How does a small protein hold a surface where oily side chains sit among acids, bases and exposed backbone? It has to cover the former while leaving the polar groups either a partner or access to water. That was the problem posed by this site on the Fe2+/Zn2+ uptake regulation protein from Paenibacillus.

Target sequence: MIGGIPLTKRQSIVLSMLKRTWSPTTAIDIYTALHKENRHVSLSTIYLSLKLFVKEGWVEEIDGEGSSKYYVVNGESLIGA

Starting minibinder, 94 residues: SSEEEASLFSPEELREMAEFGVEKIIRLVGEGEKGLSEKERERLIRIIVNKAKKNRRLREAVIEVIKEVLRERRKELSEEAIKKLEEVLKELEQ

Structure prediction before any mutation:
Amino acid sequence: MIGGIPLTKRQSIVLSMLKRTWSPTTAIDIYTALHKENRHVSLSTIYLSLKLFVKEGWVEEIDGEGSSKYYVVNGESLIGA
Amino acid sequence: SSEEEASLFSPEELREMAEFGVEKIIRLVGEGEKGLSEKERERLIRIIVNKAKKNRRLREAVIEVIKEVLRERRKELSEEAIKKLEEVLKELEQ
């Protein structure tokens, strides 16, 4: 429970989607894209996954106007893995 | 390197990535991303274009998708979206 390193199956699904989209994406965009592939991951799981990925440096969080948050893979560390 | 990263994806996967990126640009130009200022939408578009430039295979896939969109979907696009896509195409082809 302290600083989990291994990804759950659902966290791995979210990361894989982020790697393929590569562009700034909201959590809702991720949810919608996964739904189109019949991969149902809850929004809460997506948010928790994104929090982990940002903490680990795999994903960058970009603040938008208002309360919007965008997420984009760190190209050098993640797209190459 | 970015070139080696592109080799991890099949041509079909690269095409899907390019389609997603171009559609995002179109939405950022239009009202599909409501709640963002013009400056913030331009900033997000710049991030997309810069990432496409770093990977040659992705860059070429994005070029192909933009050309197809301008050829096949022009009637679906606003004049602003058409102009932005033409600008991005010129930049990527430099």

Every structure and binding outcome here was computed rather than measured. The starting design could not be placed reliably on the target. Each variant was built on the best design so far, the template, and only improvements were carried forward.

## I47E

After I47E, in the binder's second helix, the interface was predicted to be less stable. Neither version had a dependable pose, so contacts could not explain why.

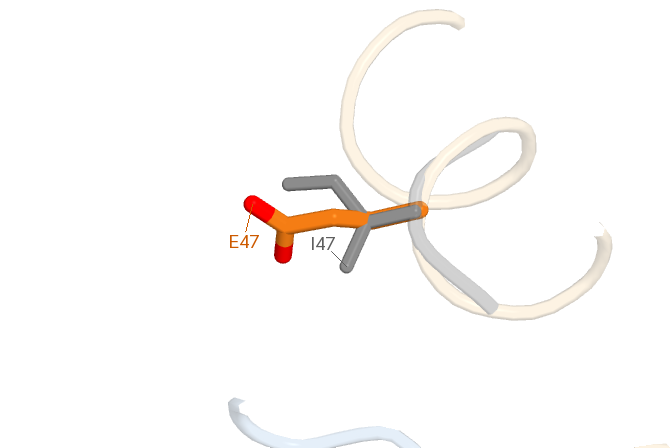
I47E, with the old side chain gray and the new one orange; target residues, blue in other close-ups, are too distant to draw. Only one of the repeated predictions is pictured each time, with dashes for its possible hydrogen bonds; the text counts only contacts that most of the models share.

## L58V

L58V, in the third helix, reduced predicted affinity. Valine is shorter and less suited to helices than leucine, but with the binder's placement still uncertain, the cause was too.

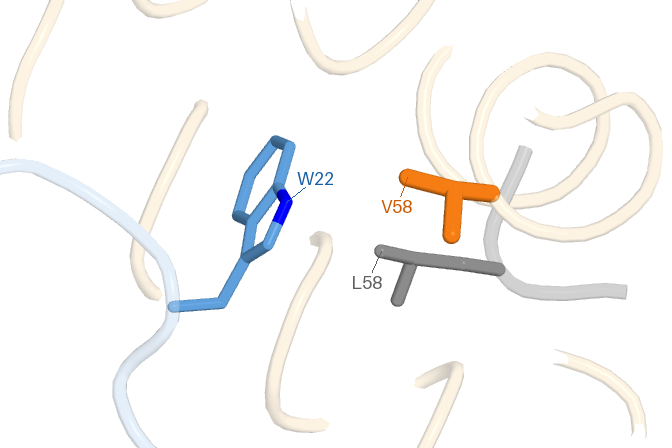
L58V beside target W22.

## A6S

Upon A6S, in the loop near the binder's N-terminus, the complex was expected to form more readily, and this became the template. The binder now had a credible pose, with S6 grazing target A81. So faint a contact hardly explained the gain.

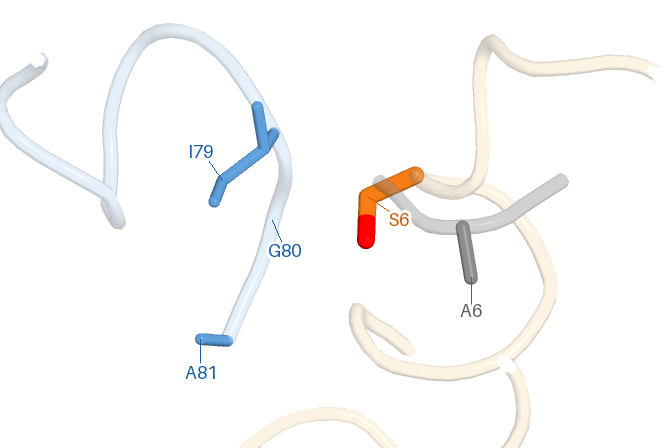
A6S with target I79, G80 and A81.

## S37Y

With the loop edit S37Y, the modelled grip loosened. Binder S37 had hydrogen-bonded to target E65 through both backbone and side chain; with tyrosine, no reliable pose remained. The bulky ring probably could not put its hydroxyl where serine's had been.

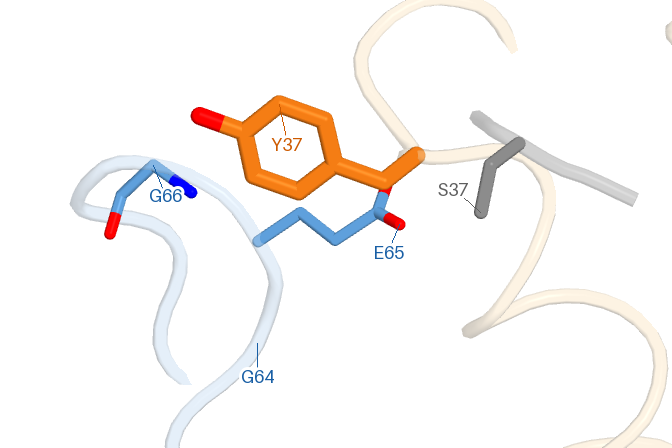
S37Y with target G64, E65 and G66.

## E40I

E40I, in the second helix, seemed to help predicted binding and was kept. Binder E40 had hydrogen-bonded to target Y70 and the backbone of E65, but held its negative charge near E65's own. Isoleucine rested against E65 without that repulsion, which plausibly outweighed the lost bonds. The binder also shifted, bringing its F20 onto target S23 and T25 and its E33 into a hydrogen bond with Y70.

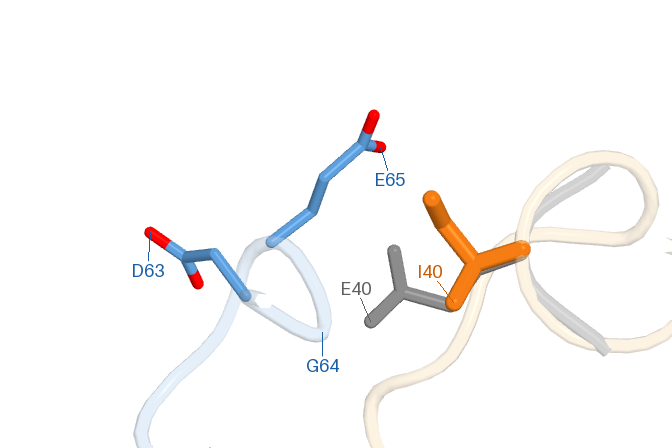
E40I with target D63, G64 and E65.

## F9Y

After F9Y, in the N-terminal loop, the computed interface was more stable, giving a new template. Phenylalanine had lain against target I79 and G80, whereas tyrosine only brushed target K19 and R20. Binder L8 also left target G80. These sparser contacts did not account for the improvement.

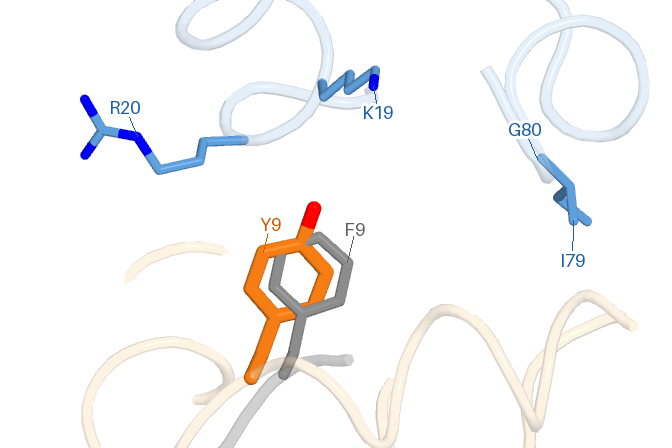
F9Y with target K19, R20, I79 and G80.

## L8Y and N55F

The loop edits L8Y and N55F together enhanced predicted affinity, and both were kept. Binder position 8 had no lasting contact before or after. N55 had none either, but F55 settled against target G75, L78 and A81, a nonpolar patch suited to an aromatic ring. Binder Y9 also gained a hydrogen bond to the target's S77 backbone and packing against G80 and A81. The contacts pointed toward F55, though neither edit was tried alone.

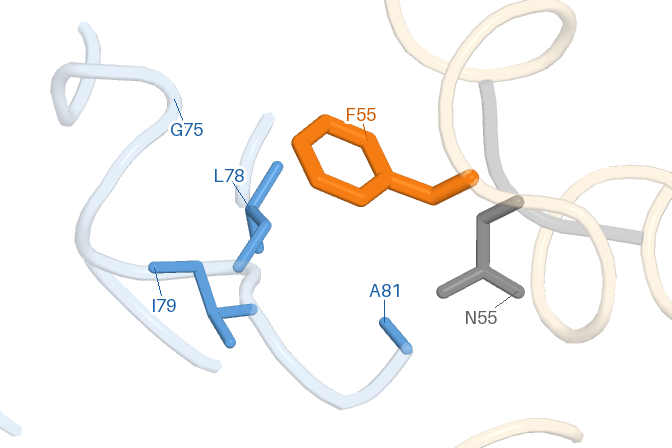
N55F with target G75, L78, I79 and A81.

## R43K

Upon R43K, in the second helix, the complex was predicted to form about as readily, and the template stayed. Both side chains are positive and both merely skimmed target I62, so there was probably little to change.

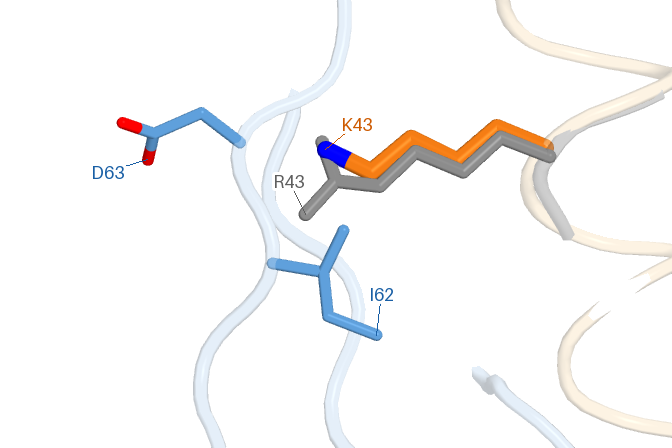
R43K with target I62 and D63.

## E4D

The predicted grip loosened with E4D, in the N-terminal loop. Neither acid touched the target consistently, yet binder Y9 lost its hold on target S77, G80 and A81. The effect may have travelled along the loop, though the contacts did not show how.

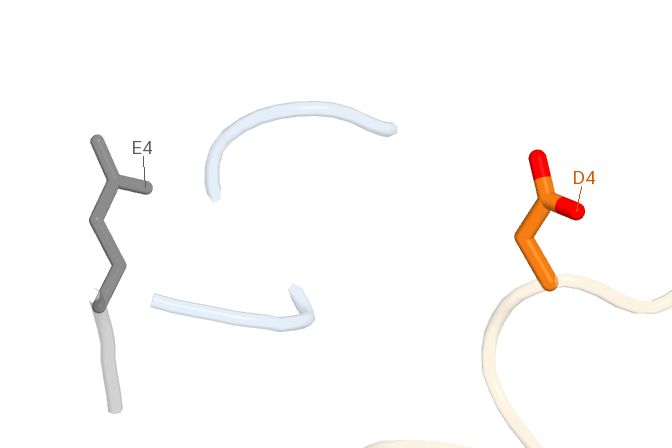
E4D, with no target residue near enough to draw.

## L58F

L58F, in the third helix, seemed to hurt predicted binding badly. Leucine had leaned on target W22 while its backbone hydrogen-bonded to that of A81. Phenylalanine kept W22 but lost the bond; the binder shifted, and its Y9 left target S77, L78 and G80 for K19 and W22. The ring was probably too bulky for the original arrangement.

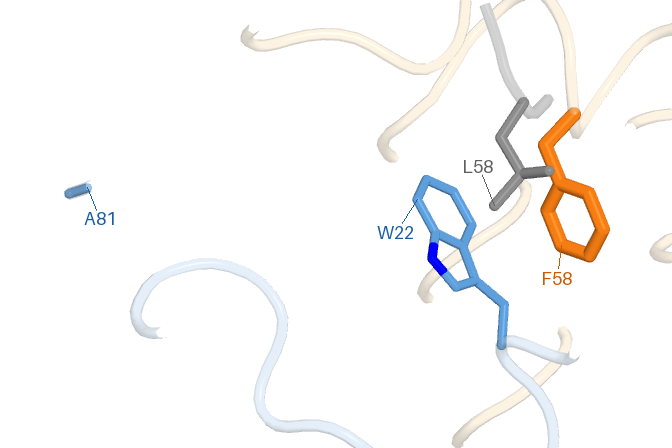
L58F with target W22 and A81.

## F20E, F55N and R57K

After F20E in the first helix, F55N in a loop and R57K in the third helix, the modelled interface was far less stable. Binder E20 stayed against target T21 and added a hydrogen bond to S23. However, N55 gave up the target's G75, L78 and A81 patch, and K57 lost arginine's bonds to target G80 and A81. New hydrogen bonds in the shifted pose apparently did not compensate, and no single edit could be blamed.

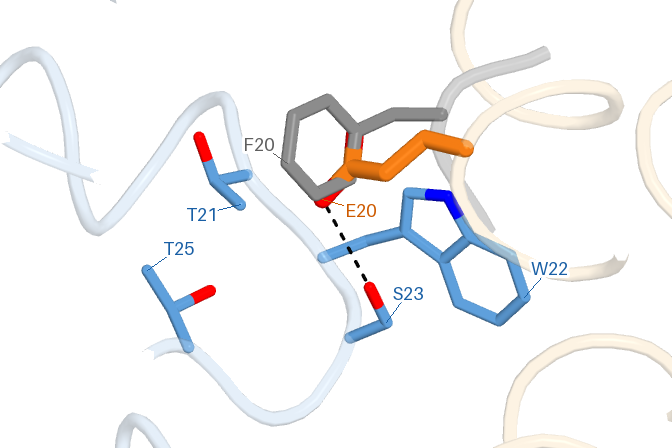
F20E with target T21, W22, S23 and T25.

## E19K, L36A and R43K

Combining E19K, L36A and R43K raised predicted affinity, and all three entered the template. Binder position 19, in the first helix, stayed out of steady contact, and position 43 still grazed target I62. In the loop between them, L36 had pressed on target G64 and Y70, while A36 only brushed E65 and Y70. Binder G35 now made a backbone-to-backbone hydrogen bond with target E65, and binder E33 packed against Y70. The smaller residue may have let the loop settle, but the added positive charge could also have mattered.

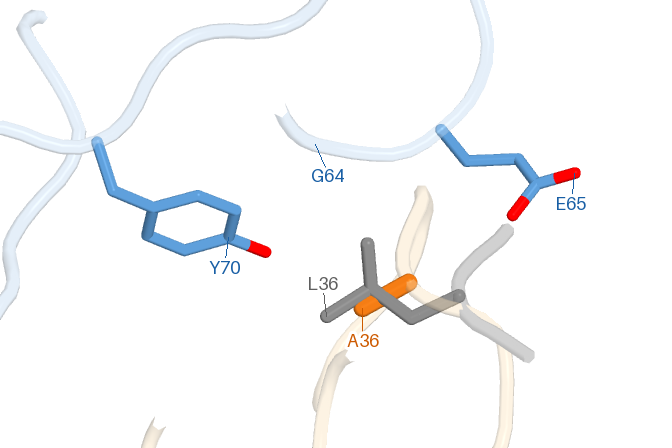
L36A with target G64, E65 and Y70.

## K51S

Upon K51S, in the second helix, the complex was expected to form far less readily. Lysine had stretched along target W22 and V72 and hydrogen-bonded to the backbone of V73. Serine retained only W22, presumably for lack of reach. Binder Y9 and L14 also lost contact with target A81.

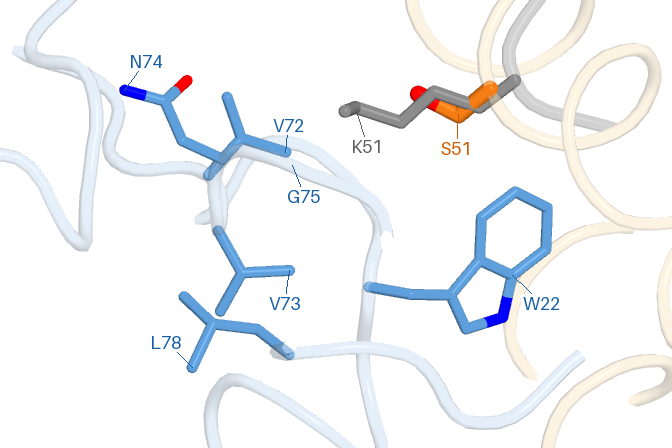
K51S with target W22, V72, V73 and their neighbors.

## L14V, F20L and F55G

With L14V and F20L in the first helix, plus the loop edit F55G, the computed grip loosened sharply. V14 no longer reached target A81, L20 traded target T21 for a glancing touch on R20, and G55 left target G75, L78 and A81. Lost nonpolar packing was the likely cause, with each edit's share unknown.

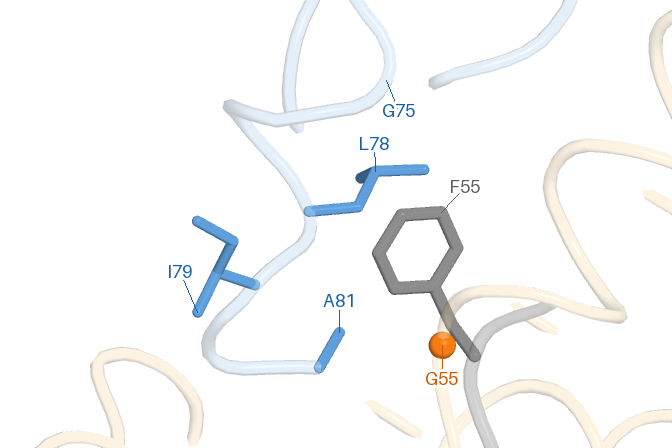
F55G with target G75, L78, I79 and A81.

## F20Y and K51Q

F20Y with K51Q seemed to hurt modelled binding. Binder Y20 lay against target T21 as phenylalanine had. Q51 preserved the contact with target W22 and the bond to V73 but lost V72, and binder Y9 lost its bond to target S77. This fitted a role for lysine's long hydrocarbon stem, though F20Y could have contributed.

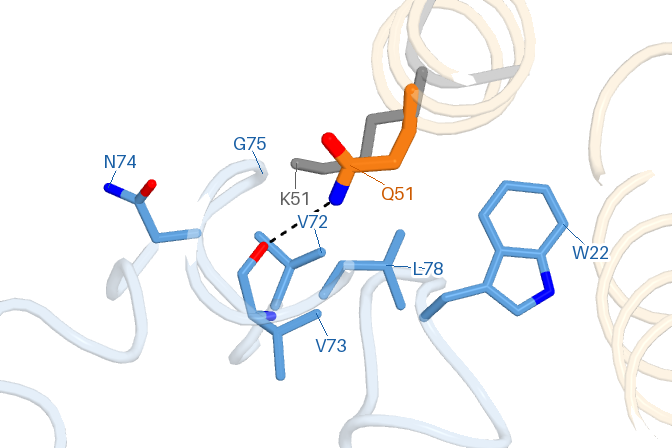
K51Q with target W22, V72, V73 and their neighbors.

## A18K and F20L

After A18K and F20L, both in the first helix, the predicted interface was much less stable. K18 lost alanine's light touch on target W22, and position 20 moved from target T21 to R20. Binder K51 gained a salt bridge to target E60, but binder Y9 and L14 let go of target A81. Which edit did the damage remained unclear.

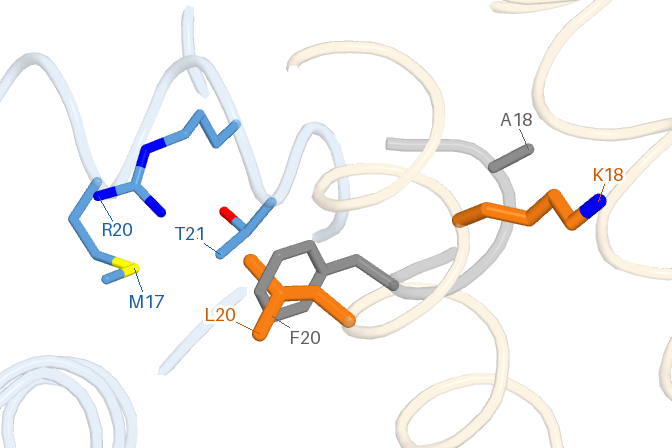
F20L and A18K with target M17, R20 and T21.

## A52Y

A52Y, in the second helix, greatly reduced predicted affinity. Alanine had just reached target W22, and the much larger tyrosine added only a faint contact with S23. The binder shifted, and its Y9 lost target S77, L78 and A81, suggesting that the earlier pose had no room for the ring.

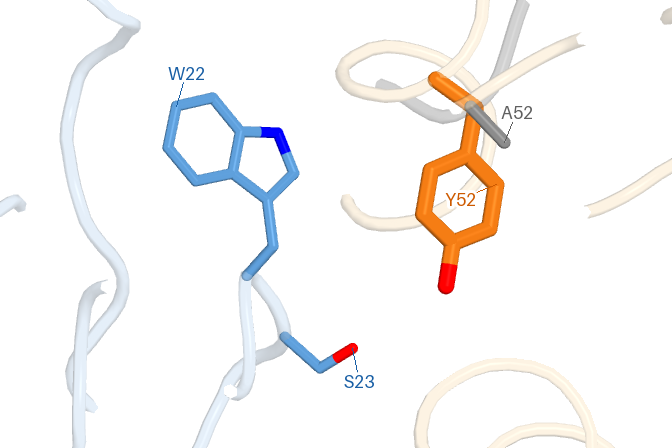
A52Y with target W22 and S23.

## What this target wants

The best design came from the E19K, L36A and R43K variant, which also carried A6S, L8Y, F9Y, E40I and N55F. It was predicted to bind far better than the start, with a confidently modelled interface.

Final sequence: SSEEESSYYSPEELREMAKFGVEKIIRLVGEGEKGASEKIREKLIRIIVNKAKKFRRLREAVIEVIKEVLRERRKELSEEAIKKLEEVLKELEQ

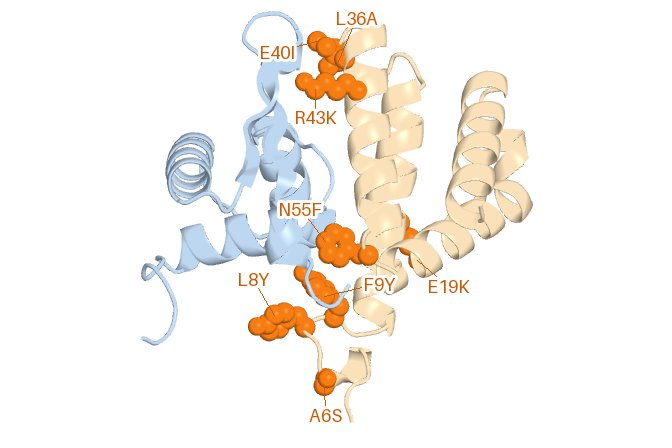
The final complex, with the target pale blue, the binder pale orange and side chains that differ from the start as orange spheres.

The predictions favor a nonpolar cover for target W22 and P24, supplied by binder M17, L44, I47, I48, L58 and V62. Size appears to matter: leucine at 58 beat both valine and phenylalanine, and alanine at 52 beat tyrosine. At 51 they favor lysine, long enough to lie along target W22 and V72 and donate a hydrogen bond to V73.

The target's C-terminal stretch, G75 to A81, is best met by aromatic rings and backbone hydrogen bonds. Binder Y9, L14 and F55 provide packing, while the backbone of binder residues 56 to 58 bonds to target A81. The bond from Y9 to target S77 vanished in every variant that fared worse once it had formed.

Around the polar edge, the models favor positive binder K24 and R27 opposite target D29, and small loop residues (G35, A36, S37) with an uncharged I40 near target E65. Binder F20 seems worth keeping against target T21, although it was never edited alone. The predictions argue against an acid at binder position 40 or 47, bulky rings at 37, 52 or 58, and short side chains at 51 or, less certainly, 55.